# Mutating a minibinder against a malectin domain-containing protein

The target is a malectin domain-containing protein from an unclassified Pseudanabaena.

Target sequence, possibly a single domain: MSTADARTCTPLQVVGGSGTQVEKKITPGGTLLTNDNWNTDFAVPSGTNFNRYVAAITPKDNANYSIKFFLKYSNNTVDKYYDQTSALKKGKLLLISGEPRARESPYQINILVGGLEAIGTEYSLTVSGCY

Starting binder sequence: QHLIYFEDVDDKQLEFILREVEEVAGERGIAKRELARLSDSELRDLVRAVLRFLRTLGFEFPEDVVFERVKARVR

Structure prediction before any mutation:
């Protein structure tokens, strides 16, 4: 009878930038830690109850990309949903998702796209919250 | 909304889709191991739900191609 379940997704704003879509070139960043060129944070609006977060990555070059995906919570805890080096092909979309804790919303989503073998390559990235 | 259309599905995209099929199935009380026992119609309904989800993200995948690949992986 009723199997209505159309998930609705909203793109998230880039922290420290403008808009929701990231276009980056991977550059050397020292020791590959957080808050360098390889990391991008997305803001989760307060008062939302998204039940899923999806990162969509489109590489613009063939390379082995180091990719990590985190949900960041205000109590200084983080949940990791992806941590792989993946051989990606130009133009071939990669999708990654994570589900928040049952009673908590993250305040930010972090995604790392980098890797020594990917230096000099480009990619586009969005992160969406979905119901 | 602008949609990006795909003519095919690659292995990494299929892995994402399979995981989402398992999630939708679980929400409907269908365990992962039960996917192999679904009729073609039941399995296609799960695939459609996942592809509708991907459309809200801006991505349109070919249903018949994806369904056949999902069917091959779960059976």
């Amino acid at each position: 009878m009723s199997t209505a379940d159309a998930r609705t997704c909203t793109p998230l704003q880039v922290v420290g930038g403008s808009g929701t879509q990231v276009e980056k070139k991977i550059t050397p960043g020292g020791t590959l830690l957080t808050n360098d060129n390889w990391n991008t944070d997305f803001a989760v609006p307060s008062g939302t109850n998204f039940n899923r977060y999806v990162a969509a990555i489109t590489p613009k070059d063939n390379a082995n990309y180091s990719i990590k995906f985190f949900l960041k919570y205000s109590n200084n805890t983080v949940d990791k949903y992806y941590d792989q080096t993946s051989a990606l092909k130009k133009g071939k979309l990669l999708l990654i998702s994570g589900e928040p804790r049952a009673r908590e919303s993250p305040y930010q989503i972090n995604i790392l796209v980098g890797g020594l073998e990917a230096i000099g390559t480009e990619y586009s990235l969005t992160v969406s919250g979905c119901y | 909304q602008h949609l990006i259309y795909f003519e095919d599905v690659d292995d990494k995209q299929l892995e994402f889709i399979l995981r989402e099929v398992e999630e939708v199935a679980g929400e409907r009380g269908i365990a992962k191991r039960e996917l192999a026992r679904l009729s073609d119609s039941e399995l296609r309904d799960l695939v459609r739900a996942v592809l509708r989800f991907l459309r809200t993200l801006g991505f349109e995948f070919p249903e018949d191609v994806v369904f056949e690949r999902v069917k091959a992986r779960v059976r």

Every verdict on binding comes from scoring a predicted interface, so neither structures nor outcomes are measured.

## Step 1: T56S

T56S, in helix 3 of the binder, is predicted to improve binding. Threonine and serine both hydrogen-bond to the backbone of target R7, so the contacts do not explain the gain. Serine keeps the hydroxyl but lacks a methyl group, and may fit more easily this close to the target's main chain. The S56 design becomes the baseline.

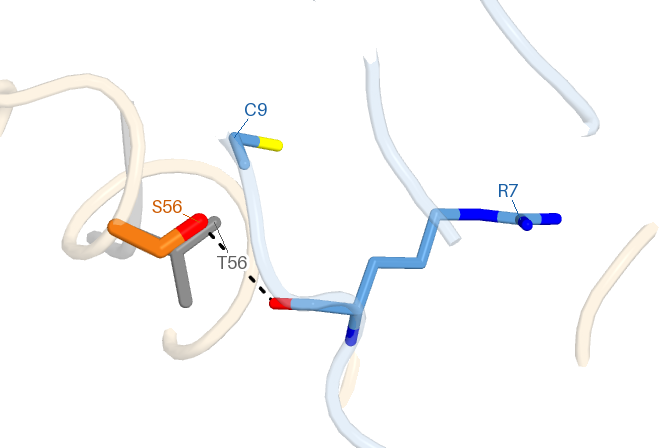
T56S beside target R7 and C9, with the old side chain gray, the new one orange and target residues blue. Throughout, dashed lines are the polar contacts of just the one model drawn; the text follows the consensus of the predictions, so the two can differ.

## Step 2: F16T and R52H

Combining F16T in helix 1 with R52H in helix 3 gives a large predicted loss. In the baseline, binder F16 lies across target L95, I96 and S97, while binder R52 forms a salt bridge with target D5 and touches target A6. The variant cannot be placed reliably on the target. Losing the broad ring, the positive charge or both could be responsible, and neither mutation is kept.

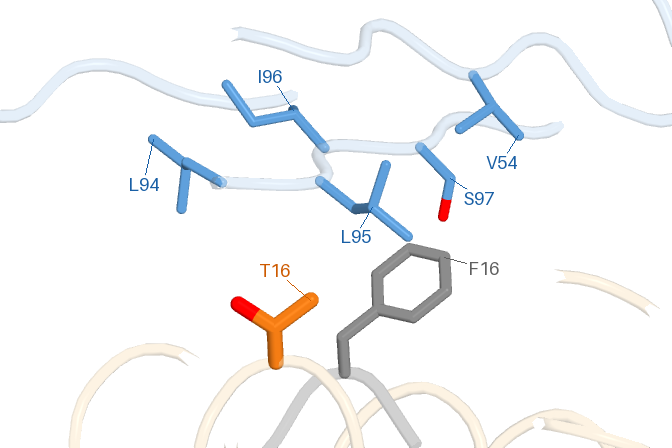
F16T with target V54, L95, I96 and S97.

## Step 3: K12M and F53W

K12M in helix 1 and F53W in helix 3 are together predicted to be harmful. Binder K12 rests against target L88 and L94, whereas methionine reaches only L88. Tryptophan meets the same target residues as phenylalanine: R7, C9, R52, V54 and C130. The missing leucine contact may matter, or the larger ring may fit less well. The baseline stands.

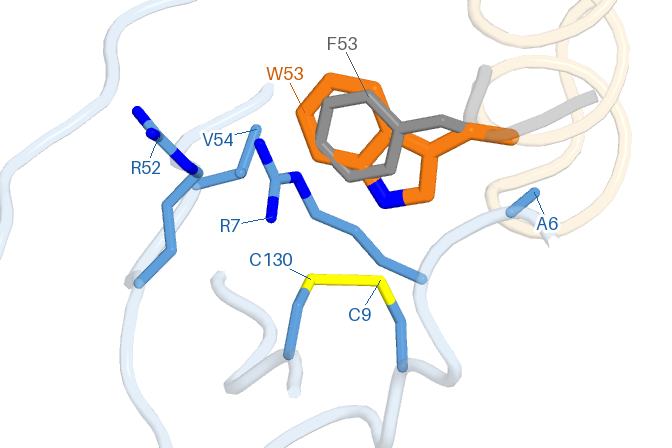
F53W among target R7, C9, R52, V54 and C130.

## Step 4: D10I and L57Y

With D10I in a loop and L57Y in helix 3, the binder is far inferior by the score. Its D10 only grazes target K92, but its L57 sits against target C9 and V54, a nonpolar patch on the strands. No dependable complex emerges for the variant. Tyrosine may be too large or polar for that patch, although D10I could contribute. Both are dropped.

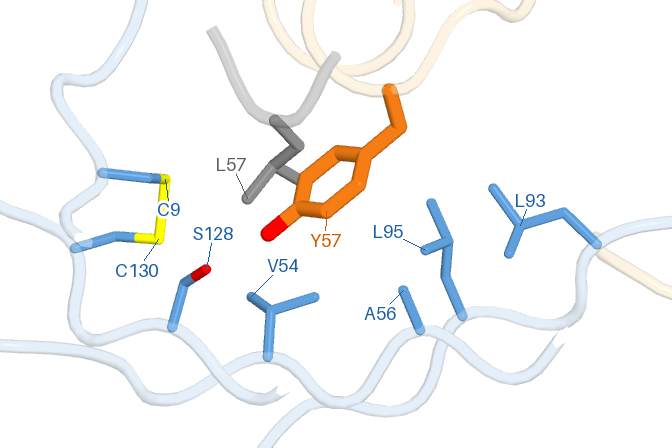
L57Y near target C9, V54, S128 and C130.

## Step 5: E23K and L57F

E23K in helix 1, paired with L57F, is predicted to impair binding severely. Binder E23 lies near the similarly charged target E99, so lysine looks reasonable, yet the variant's position on the target is uncertain. Both aromatic replacements of binder L57 now accompany large losses, suggesting limited room at target C9 and V54, though neither is tested alone. The baseline is unchanged.

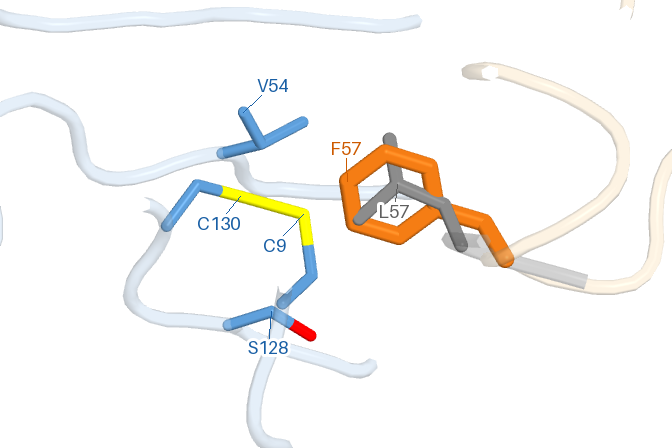
L57F with target C9, V54, S128 and C130.

## Step 6: D45Q

D45Q is predicted to be neutral. This position in binder helix 3 makes no consistent contact with the target as either aspartate or glutamine, which probably explains why removing its charge matters so little. The baseline keeps D45.

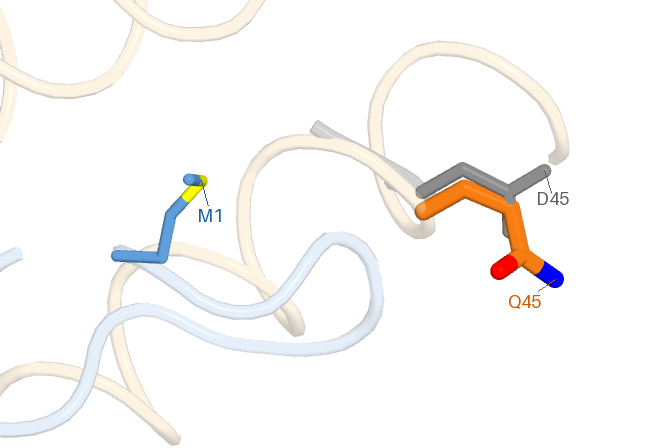
D45Q shown with target M1.

## Step 7: D45S

D45S leaves predicted binding about where it is. Like the aspartate it replaces, the small serine forms no lasting link to the target. Together with glutamine, it suggests that this position tolerates polar side chains of different lengths. The mutation is not adopted.

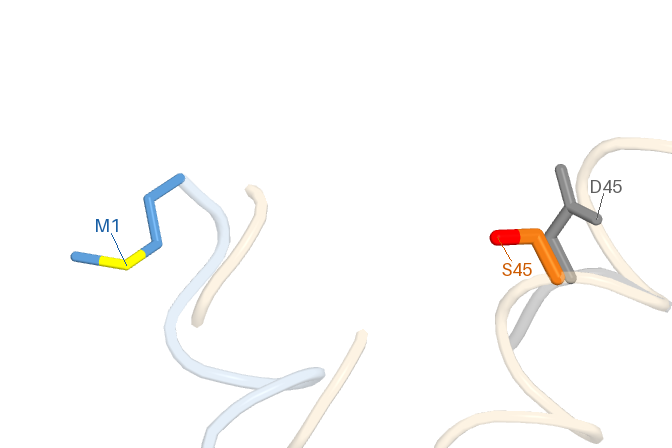
D45S shown with target M1.

## Step 8: I4K and V24I

I4K in the binder's opening loop and V24I in helix 1 bring a predicted gain. Neither original residue consistently reaches the target. Now K4 brushes target T58 and G91, and I24 lightly meets target R7. Elsewhere, binder E20 gains a salt bridge to target R7, and binder F61 settles against target L93.

The longer side chains may help seat the surrounding interface, but their contributions cannot be separated. Both join T56S in the baseline.

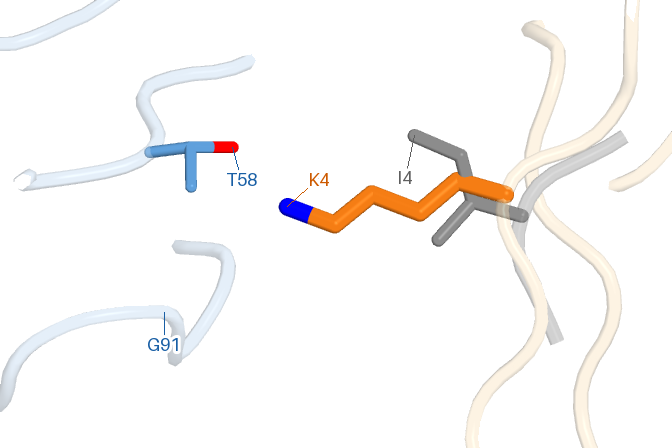
I4K beside target T58 and G91.

## Step 9: A31S

The loop mutation A31S is predicted to be harmless, with no clear benefit. Neither alanine nor serine holds a contact with the target. The salt bridge from binder E20 to target R7 disappears, which hints that this one pairing is not decisive. The baseline retains A31.

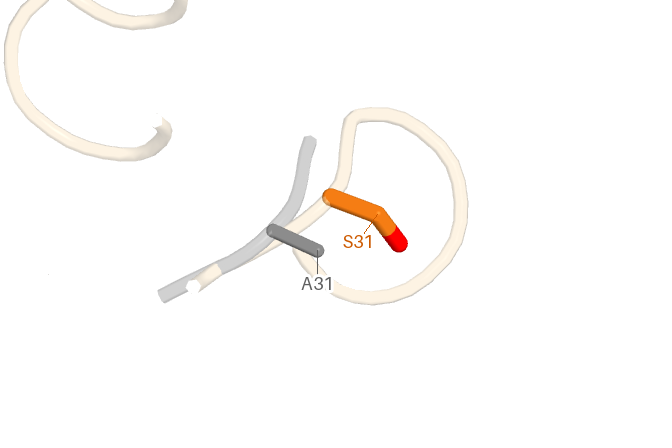
A31S, with no target residue near enough to draw.

## Step 10: K4L and F59R

K4L and F59R, both in binder loops, are predicted to be strongly deleterious as a pair. K4 makes only glancing contact with target T58 and G91, whereas F59 covers target A56, L93 and L95. The variant yields no trustworthy bound arrangement. Putting charged arginine on that hydrophobic surface is a plausible cause, though K4L may share the blame. Neither is carried forward.

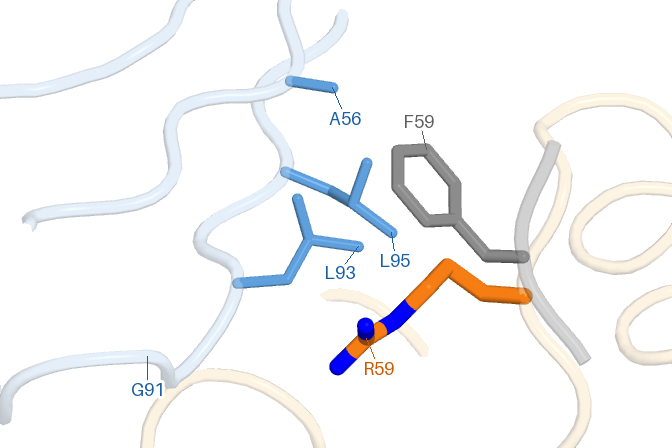
F59R facing target A56, G91, L93 and L95.

## Step 11: D10V and I24F

A large predicted loss follows from D10V with I24F. In the baseline, binder D10 skims target K92 and binder I24 skims target R7. Such light contacts explain little, and the variant is too uncertainly positioned to reveal new ones. Valine removes a negative charge near a lysine, while phenylalanine might crowd the salt bridges around target R7. Both mutations are discarded.

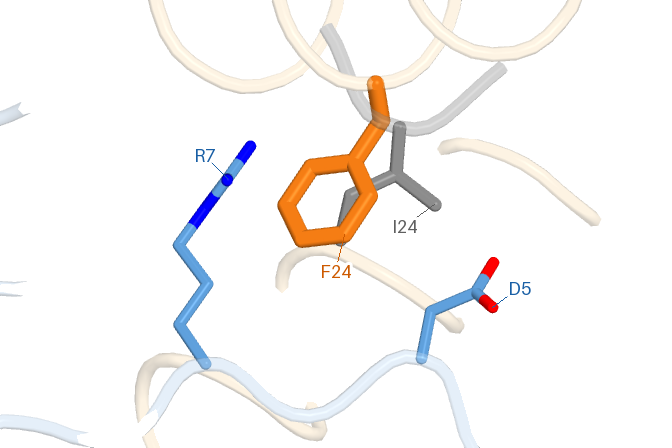
I24F near target D5 and R7.

## Step 12: R28Y and L57I

R28Y in helix 1, together with L57I, is inferior by the score. Binder R28 lightly contacts target T3 and D5, while tyrosine leans on target A4. Isoleucine at binder position 57 keeps target C9 but loses V54, perhaps because it branches closer to the backbone than leucine.

Binder I30 and L46 also gain contact with target M1, and binder R52 trades its contact with target A6 for a hydrogen bond to the backbone of target A4. Meanwhile, binder K12 loses target L94, and binder E27 loses its salt bridge to target R7. The new contacts at the target's N terminus apparently do not compensate, and the baseline stays.

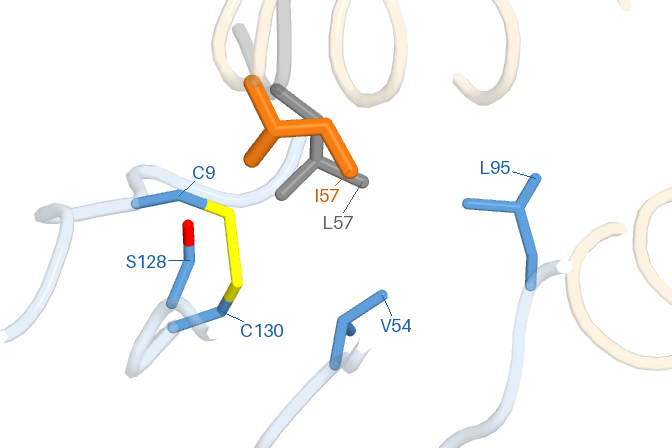
L57I among target C9, V54, L95 and C130.

## Step 13: F16H and F53W

The combination of F16H and F53W is predicted to be very harmful. In the current baseline, binder F16 contacts target V54, L95 and I96, and binder F53 contacts target R7, C9, V54 and C130. The variant has no reliable placement. Since W53 still sits at the interface in step 3, suspicion falls on the smaller, more polar histidine, although the backgrounds differ. Both phenylalanines remain.

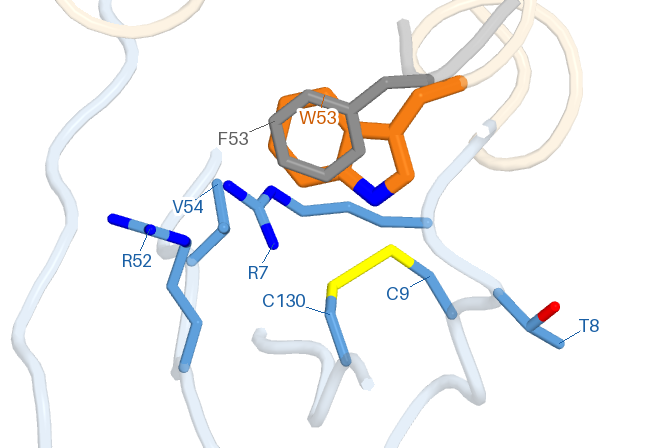
F53W overlaid on the baseline pose, with target R7, C9, R52, V54 and C130.

## Step 14: S56Y

S56Y is predicted to impair binding sharply. Serine hydrogen-bonds to the backbone of target R7, and with tyrosine the complex can no longer be modelled with confidence. Threonine, serine and tyrosine all carry a hydroxyl, and the smallest fares best, which points to a tight space. S56 is retained.

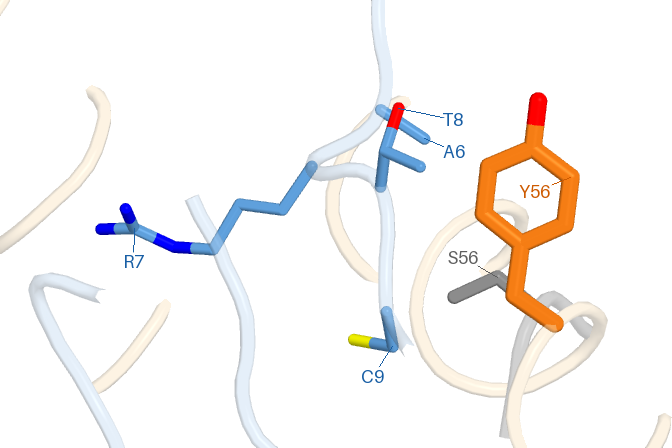
S56Y alongside target A6, R7, T8 and C9.

## Step 15: E20Y and F59T

E20Y in helix 1 plus F59T makes the design far inferior by the score, with no well-defined binding mode. Binder E20 forms salt bridges with target R7 and R52, which uncharged tyrosine cannot reproduce. Threonine offers much less nonpolar surface than F59 presents to target A56, L93 and L95. Either change could be costly, and neither enters the baseline.

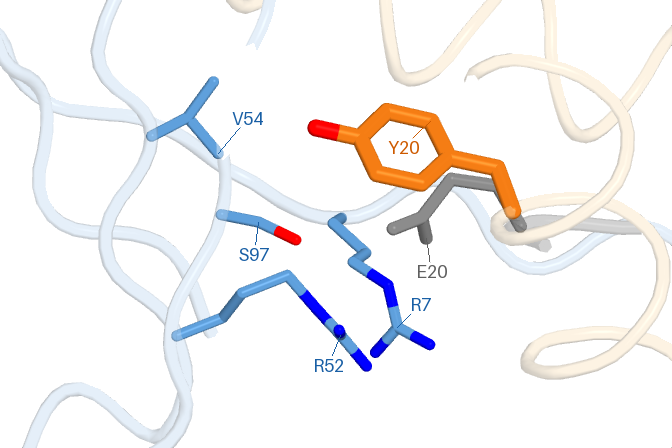
E20Y overlaid on the baseline pose, with target R7, R52, V54 and S97.

## Step 16: F59M

On its own, F59M produces a large predicted loss. Methionine still reaches target L93 and L95 but no longer meets A56. Binder E20 also loses its salt bridge to target R7, binder R52 leaves target A6, and binder F61 leaves target L93. Hydrophobicity alone thus seems insufficient here: the flat, rigid ring may both fill the site and steady other contacts. The baseline keeps F59.

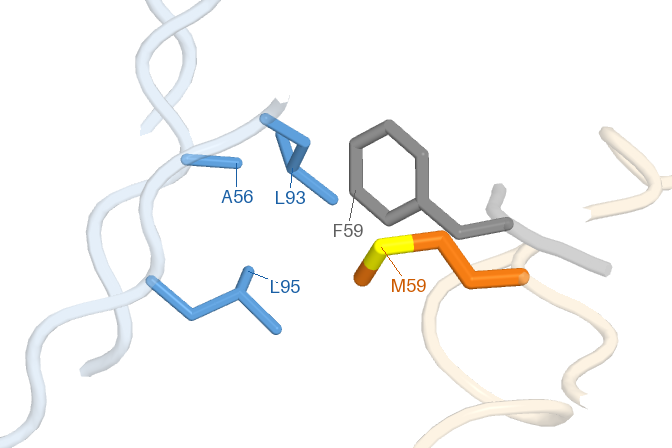
F59M against target A56, L93 and L95.

## Step 17: E20M

E20M is predicted to be deleterious. Glutamate's salt bridges with target R7 and R52 give way to simple packing against target R52, and binder F53 loses touch with target V54. Methionine is similar in length but uncharged, so these arginines appear to favor an acidic partner. E20 stays.

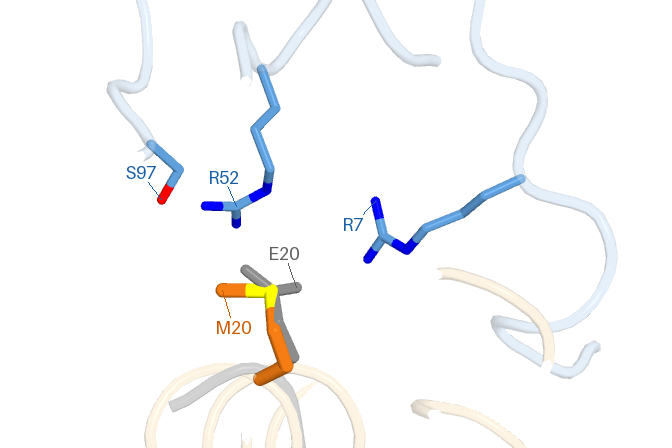
E20M beside target R7, R52 and S97.

## Step 18: Q13A

Q13A, in helix 1, is predicted to be highly beneficial. Glutamine hydrogen-bonds to the backbone of target L93, a residue that alanine only just reaches. In exchange, binder D10 rests against target K92, binder E23 gains a salt bridge to target R7, and binder I24 meets that arginine more fully. Binder R52 and F53 lose target A6 and V54, respectively.

Small, helix-favoring alanine may let helix 1 settle into a position worth more than the lost hydrogen bond. The mutation is kept.

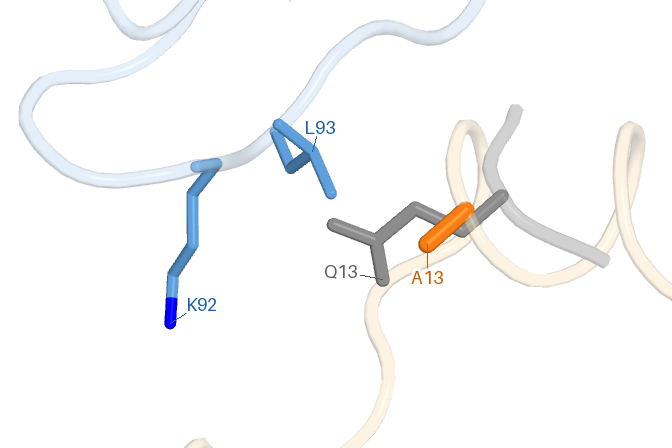
Q13A next to target K92 and L93.

## The design with I4K, Q13A, V24I and T56S

The best design overall carries these four mutations. It is far superior to the start by the score, and its interface is predicted with confidence.

Final binder sequence: QHLKYFEDVDDKALEFILREVEEIAGERGIAKRELARLSDSELRDLVRAVLRFLRSLGFEFPEDVVFERVKARVR

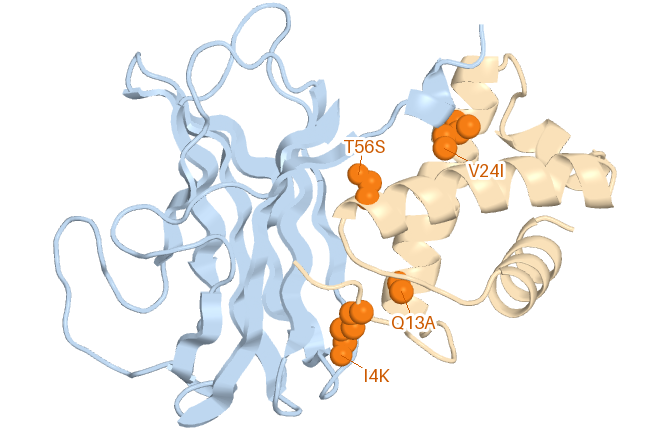
The final complex, with the target pale blue, the binder pale orange and side chains that differ from the start as orange spheres.

## What this target wants from a binder

The predictions favor hydrophobic side chains of particular shapes at the center of the interface. Binder F16 meets target L95, binder F53 meets target R7, C9, R52 and C130, binder L57 meets target C9 and V54, and binder F59 meets target A56 and L93. The case for phenylalanine at 59 is the most direct, since even methionine fares poorly. Support for F16, F53 and L57 comes from paired mutations. Around them, binder F6 and F61 contact target L93, and binder K12 lies along target L88 and L94.

The modelled interface also matches charges. Binder E20, E23 and E27 pair with target R7, the first two also with target R52, while binder R28 and R52 pair with target D5. Of these, only E20 is tested alone, and its charge appears useful.

Small residues are favored at two sites near the target backbone: alanine at binder position 13 and serine at 56. Binder K4 and I24 are predicted to help as a pair, while positions 31 and 45 tolerate the polar substitutions tried. The predictions argue against bulk at 56, neutralizing 20 and removing the ring at 59. More tentatively, they discourage aromatic residues at 24 or 57, isoleucine at 57, tryptophan at 53 and smaller polar residues at 16.